The target was a YfbU family protein from Flavobacteriales: MIPETLTITERQILVSQFKILSTIGFNNDYETKIEILENGYTEQYFEVFDIATEEVPIEICEETTQILHMFRRIAETTELLSEEEKQSLDLEKIKFEGFDANHDAHYHYMTFLVNTMNQWQEYKRTYLNSHSRFPMLKYRKMLEYQYYLLDCDQYDLNKEDLKCMIELLSSSKKIVSLEV

The starting design was a 94-residue minibinder: MTEEQADKLFRKLVYFLRAGDVEDVQFLIRFSMRRQQRAIDAGGDEYASAVIAYPYLELALAAARRHARGEISRDEAIEALRQIARELIAALRQ

Folding the sequences together gives this model.
């Protein structure tokens, strides 16, 4: 959030830093920022700051990692299944589809983890921008089951766990009432 | 956190560390820390053991991060996790 006010000390520090930068650089962008800060033109403080106005909540960062961990576990279990076992499960329903780059902060945080931090490298060549509408709804239902397993100290998934996840997603799509 | 839960968690952390799944090690430690924090905040029957366990999980996370940064070897990180597990289990027995 852009500060609505700054202390005199904060303004003095920023002014001094921008004056130093203006003497080093070819670019004169700092003159406007200096005038805003020197005079305390609070309506214009958004012109002073070049960093993101909003932090990514810790909950979103943790959810991203939880989803990556979950799909890594799913992939490892799927790798161990026979072809007959794979054919008996609708695995397409529980595949990782990425995140929506336009609406999910998860997309940007995952991109940072993979590309800058060199973590979760199995995802590096995967299409990270989801083509599914609202992939987070699917992931959160799957995470409910994963959290239950983790809270029961089960750190791996087996075939029956994959089946349960698939059924959980399928049951939400079965809205049929024949009463009346 | 019970002694049995601590033993199971740290055995899995060592397994993932040996497999090179460094992200999973850090994830599980953080998940466990959040679980203990919830127990501390609730103030119920698990409060005392959660207060005991939390600093050991912080040490485990620090060791995992040092390994991820290349500051200690995989074998050194495994030994650190095993030592932390032994101390945690001993503390939980009191």
């Amino acid at each position: 959030m852009i500060p609505e006010t700054l202390t005199i000390t904060e303004r003095q520090i920023l002014v001094s830093q921008f004056k130093i930068l203006s003497t080093i650089g070819f670019n004169n962008d700092y003159e406007t920022k200096i005038e805003i800060l020197e005079n305390g033109y609070t309506e214009q403080y958004f012109e002073v700051f070049d960093i993101a106005t909003e932090e990514v909540p810790i909950e979103i960062c943790e959810e991203t990692t939880q989803i990556l961990h979950m799909f890594r576990r799913i992939a490892e279990t799927t790798e161990l299944l026979s072809e007959e076992e794979k054919q008996s499960l609708d695995l397409e329903k529980i595949k990782f589809e990425g995140f929506d780059a336009n609406h999910d902060a998860h997309y940007h945080y995952m991109t940072f983890l993979v590309n800058t931090m060199n973590q979760w490298q199995e995802y590096k060549r995967t299409y990270l921008n989801s083509h599914s509408r609202f992939p987070m709804l699917k992931y959160r239902k799957m995470l409910e089951y994963q959290y239950y397993l983790l809270d029961c100290d089960q750190y791996d998934l087996n075939k029956e766990d994959l089946k349960c996840m698939i059924e959980l997603l399928s049951s939400s799509k079965k809205i049929v009432s024949l009463e009346v | 956190m019970t002694e049995e839960q601590a033993d199971k968690l740290f055995r899995k952390l060592v397994y993932f560390l040996r497999a090179g799944d460094v992200e999973d090690v850090q994830f599980l430690i953080r998940f466990s820390m959040r679980r203990q924090q919830r127990a501390i905040d609730a103030g119920g029957d698990e409060y005392a053991s959660a207060v005991i366990a939390y600093p050991y999980l912080e040490l485990a996370l620090a060791a995992a991060r040092r390994h991820a940064r290349g500051e200690i070897s995989r074998d050194e990180a495994i030994e650190a996790l095993r030592q932390i597990a032994r101390e945690l289990i001993a503390a939980l027995r009191q």

All structures and binding effects described here were predicted by computation, and none was measured in a laboratory.

The first mutant, R34K, scored about level with the starting design, which remained the incumbent. On the binder's second helix, R34 had rested against the target's E62 and formed a salt bridge with it. Lysine kept the bridge, suggesting that either positive side chain could serve.

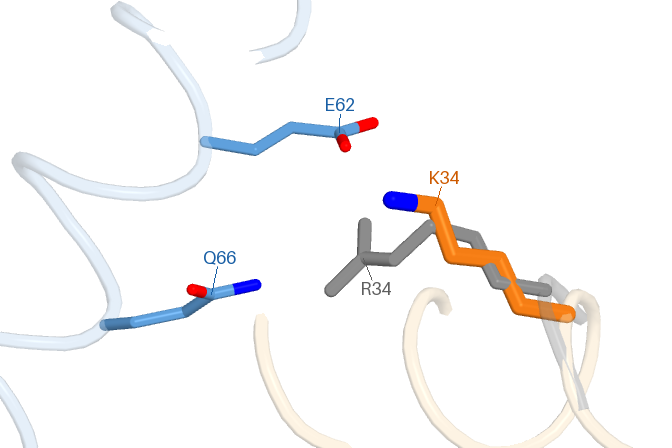
R34K beside target E62 and Q66, with the old side chain in gray, the new one in orange and target residues in blue. Throughout, dashed lines are the polar contacts of just the one model drawn; the description keeps to bonds found in a majority of the models.

R34P, at the same position, sent computed binding down sharply. The model could not place this mutant reliably on the target. Proline has no charge to offer target E62 and tends to break helices, and either could have contributed.

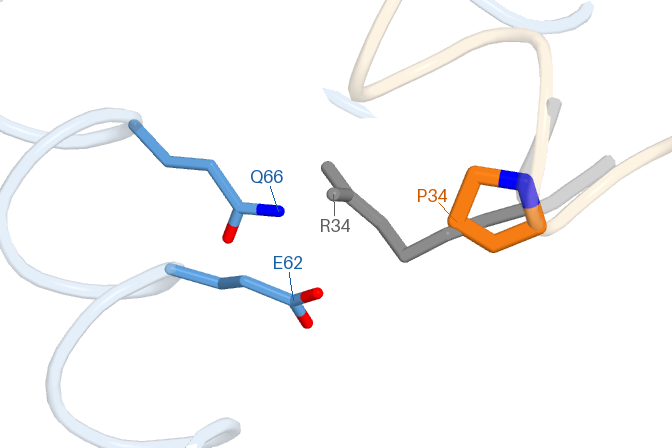
R34P laid onto the earlier design's pose, near target E62 and Q66.

F27V, also in helix 2, far outperformed the starting design in silico and became the incumbent. Phenylalanine had touched target Q66, H69 and L150, whereas valine gave up L150 and nestled among T65, Q66, H69 and W120. Binder L28 also gained contact with target H69, and binder R30 with target E62. The smaller side chain probably let the helix seat more closely.

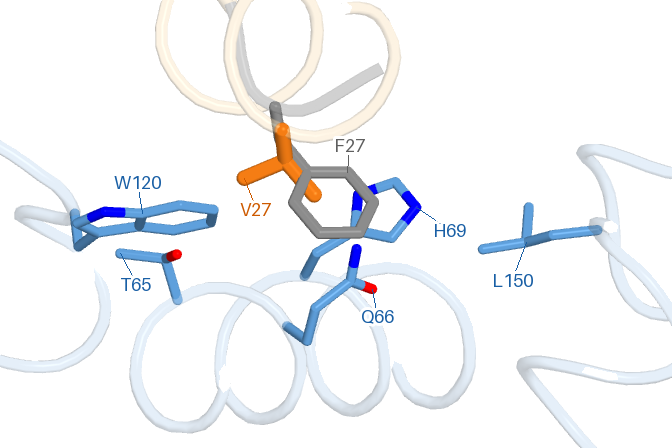
F27V among target T65, Q66, H69, W120 and L150.

L9D, in helix 1, was predicted to impair binding severely. Leucine had lain against target Y155. Aspartate hydrogen-bonded to that tyrosine but brought a negative charge close to target D153, whose backbone lost its hydrogen bond from binder K8. Repulsion from this acidic loop plausibly outweighed the new bond.

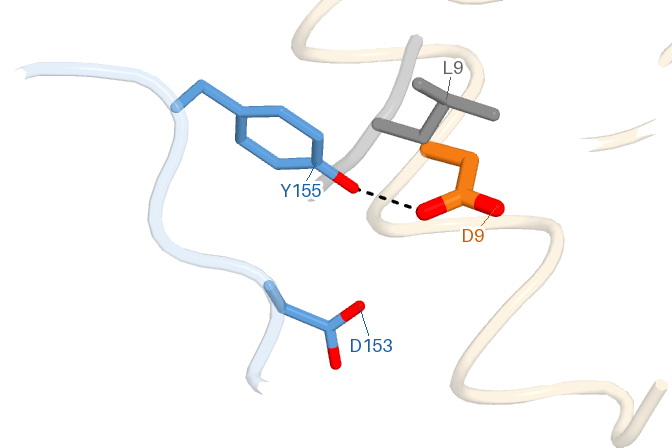
L9D with target D153 and Y155.

The double mutant E23A/R34H scored far below the incumbent, and its placement was uncertain. Binder E23, in helix 2, had formed a salt bridge with target R72, leaned on Q119 and W120, and hydrogen-bonded to the W120 backbone. Alanine lacks the carboxylate for those polar contacts, while a mostly neutral histidine at 34 is a poorer partner for target E62. The loss could not be divided between the substitutions.

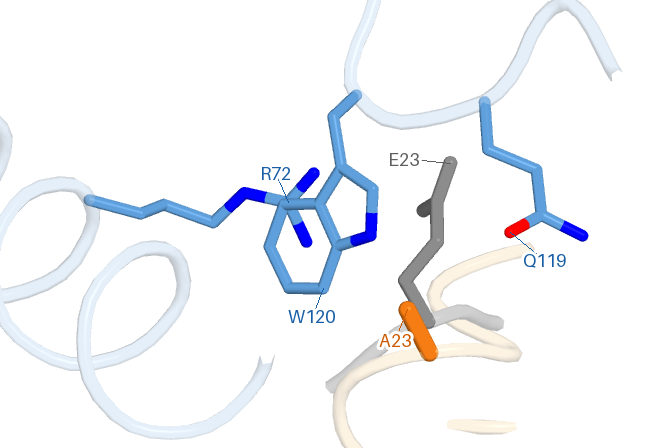
E23A with target R72, Q119 and W120.

With E23H alone, the design was much less likely to bind, by the model. Again no dependable bound arrangement emerged. Replacing this glutamate was therefore enough to do serious harm, probably because histidine could not reproduce its pairing with target R72 and its fit against W120.

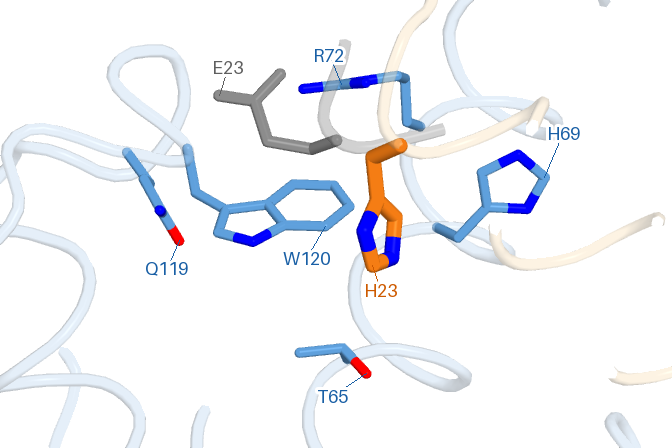
E23H surrounded by target T65, H69, R72, Q119 and W120.

L9G underperformed the incumbent in silico by a wide margin. Glycine kept no stable contact with target Y155 or its neighbours, and the binder shifted on the target. Removing the side chain entirely may have both loosened helix 1 and taken away its footing on the tyrosine.

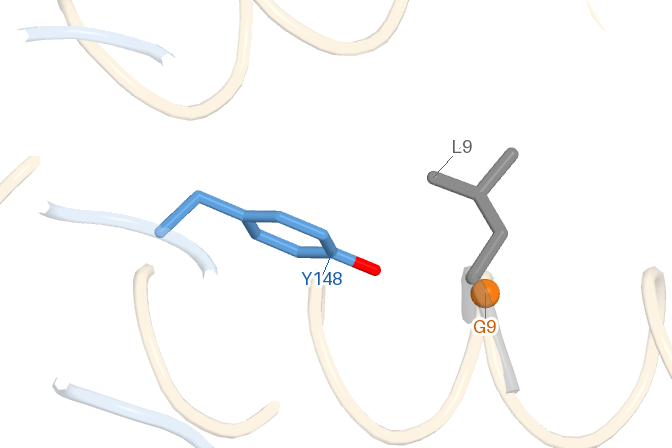
L9G with the old binder laid onto the new pose, showing target Y148.

K12H left computed binding essentially unchanged and was not carried forward. Like the lysine in helix 1, histidine sat against target Y155, but it lacked the salt bridge to target D156. Meanwhile binder D21 gained a bridge to target R73. Either the lost pairing mattered little or the new one compensated.

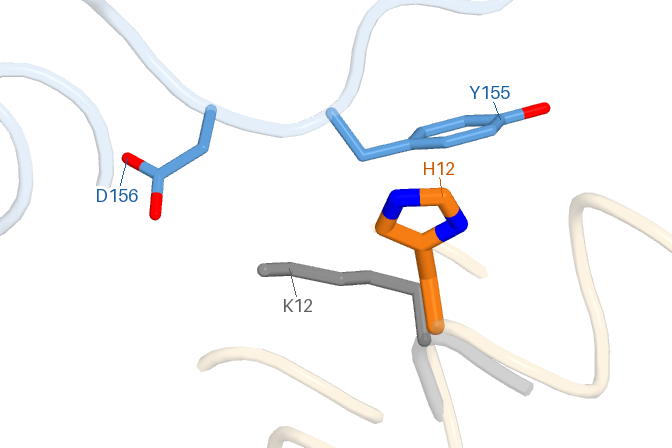
K12H next to target Y155 and D156.

D21N/F31Y was predicted to improve binding, and both substitutions joined the incumbent. In helix 2, tyrosine preserved the ring's contacts with target Y147, L150 and D151, and added hydrogen bonds to D151 and the Y147 backbone. In the preceding binder loop, N21 gave up the aspartate's salt bridge to target R72 and only grazed R72, R73 and E76. The new hydroxyl offered a plausible explanation, but neither substitution was tested alone.

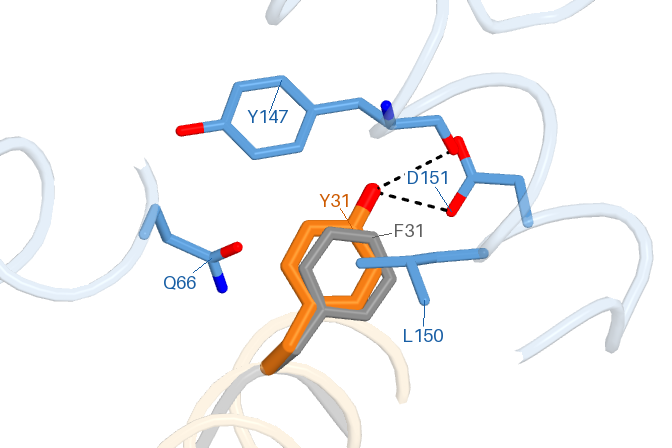
F31Y with target Q66, Y147, L150 and D151.

Computed binding fell steeply with E23F/R38V, for which the model found no convincing complex. Both substitutions put hydrophobic side chains where helix 2 had made salt bridges, from E23 to target R72 and from R38 to target D151. The result matched the earlier replacements of E23, so the cost of R38V itself remained unknown.

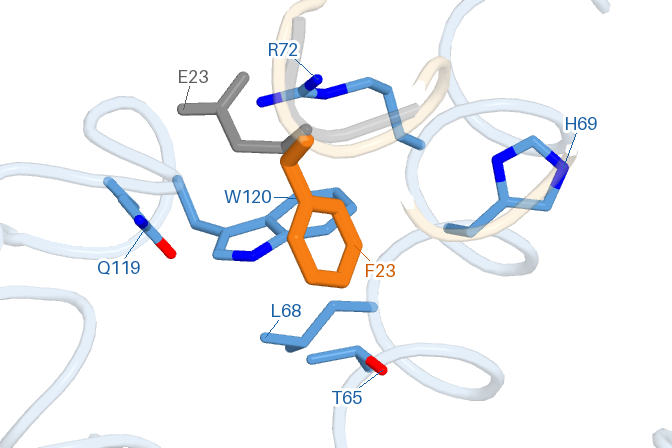
E23F laid onto the earlier design's pose, near target H69, R72, Q119 and W120.

Y15E, in helix 1, scored above the incumbent and was kept. The tyrosine had made no lasting contact with the target, and the glutamate merely lay near the like charge of target D156, which would ordinarily be unfavorable. The contacts did not explain this gain.

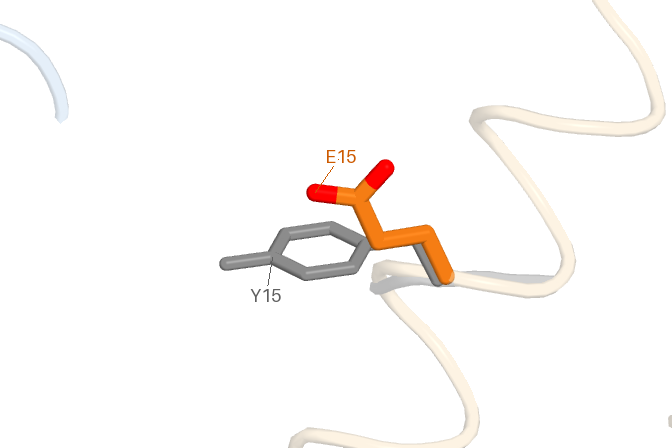
Y15E, with no target residue close enough to be drawn.

E23I/D24W fell far below the new incumbent in silico. Binder D24, in helix 2, had hydrogen-bonded to target H69 and formed salt bridges with R72 and R73. Tryptophan instead spread across target H69, R73, Q146 and L150, while isoleucine at 23 touched only W120. The binder moved, separating its F16 from target H69 and R73, and its V27 from target T65. Hydrophobic bulk seemed a poor replacement for the acidic pair facing this basic patch.

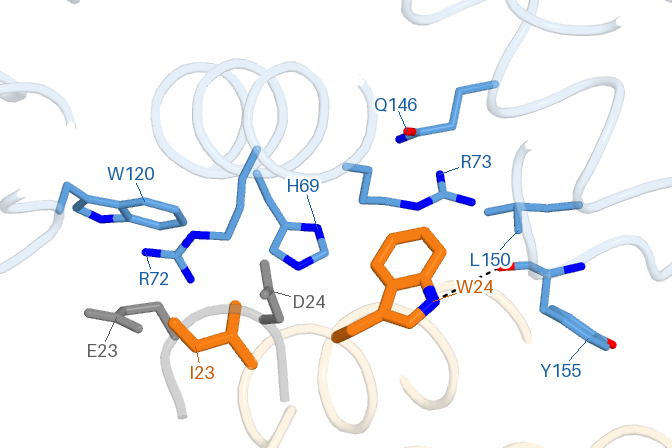
E23I/D24W with target H69, R72, R73, W120, Q146, L150 and Y155.

By the model, N21Q/Y31I was less likely to bind than the incumbent. Glutamine reached target E76 with a hydrogen bond. Isoleucine touched target Q66 and L150 but lost the tyrosine's packing and hydrogen bonds at Y147 and D151. Binder Q5 also let go of target D153, and binder R38 of target D151. These losses may have outweighed the bond to E76, though the substitutions were not separated.

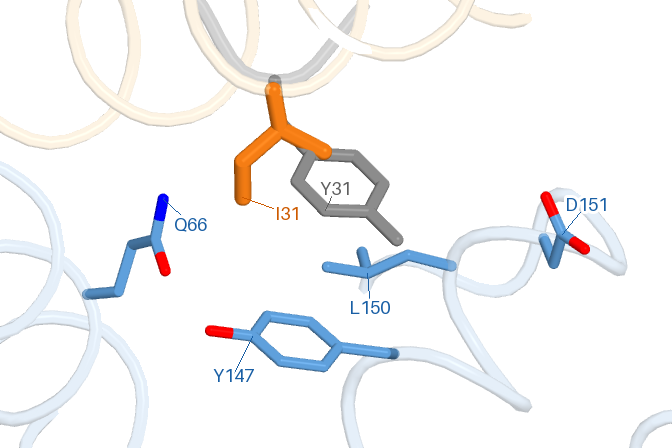
Y31I beside target Q66, Y147, L150 and D151.

F16W made no appreciable difference to predicted binding, so the incumbent stood. The larger ring in helix 1 still met target H69 and R73 and also reached Y155. Packing was lost between binder Q5 and target D153, and between binder L28 and target H69, perhaps offsetting the added contact.

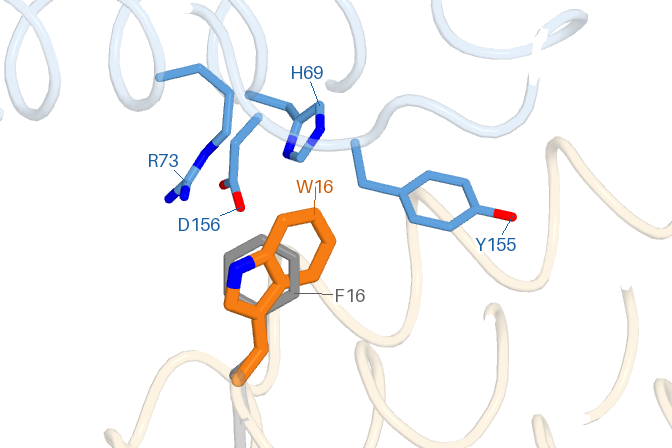
F16W among target H69, R73, Y155 and D156.

L9A scored on a par with the incumbent and was not adopted. Alanine only brushed target Y155, while binder Q5 and F16 lost their packing against target D153 and H69, respectively. Leucine's bulk thus appeared dispensable. Although tested in an earlier incumbent, aspartate and glycine more likely suffered from charge or poor helix formation than from small size.

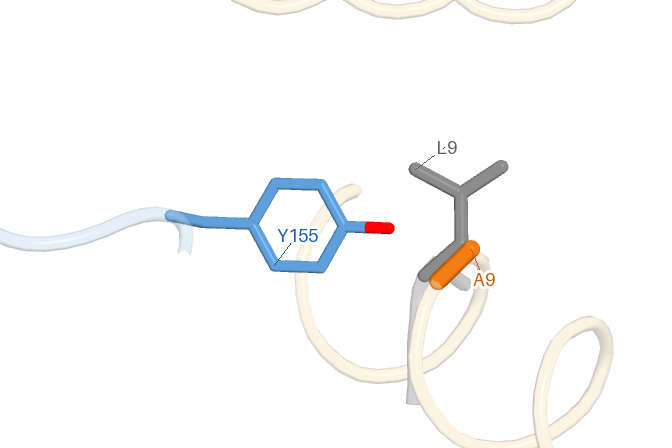
L9A beside target Y155.

The best design overall carried Y15E/D21N/F27V/F31Y and far outperformed the starting design in silico: MTEEQADKLFRKLVEFLRAGNVEDVQVLIRYSMRRQQRAIDAGGDEYASAVIAYPYLELALAAARRHARGEISRDEAIEALRQIARELIAALRQ

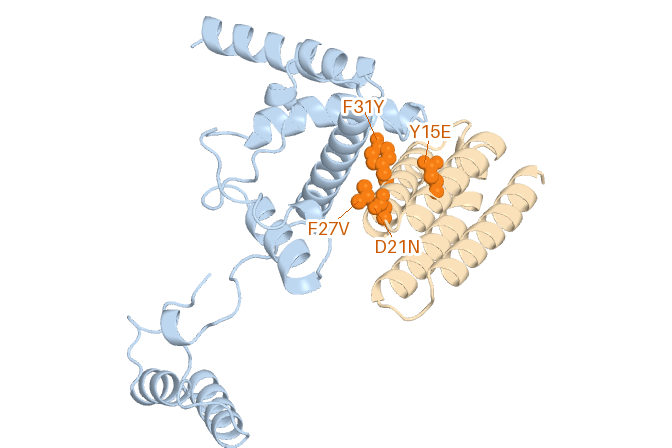
The final complex, with the target in pale blue, the binder in pale orange and the side chains of Y15E/D21N/F27V/F31Y as orange spheres.

The predictions favored a binder whose second helix matched the target's charges. Acidic E23 and D24 faced the target's H69, R72 and R73, with E23 also holding the W120 backbone. Every mutant that replaced E23 scored far lower, while D24 was only changed alongside it. Further along the helix, basic R34, R35 and R38 met target E62, D151 and D153, and lysine was tolerated at 34. Between these charged groups, the model much preferred compact valine to phenylalanine at binder position 27. It also favored a hydrogen-bonding tyrosine at 31, at least together with asparagine at 21.

Helix 1, which met the target's D153, Y155 and D156 loop, allowed more latitude: leucine or alanine at 9, lysine or histidine at 12, and phenylalanine or tryptophan at 16. Glutamate was preferred to tyrosine at 15 for no evident reason. The predictions argued against aspartate or glycine at binder position 9, proline at 34, the N21Q/Y31I combination, and trading the acidic pair at 23 and 24 for hydrophobic side chains.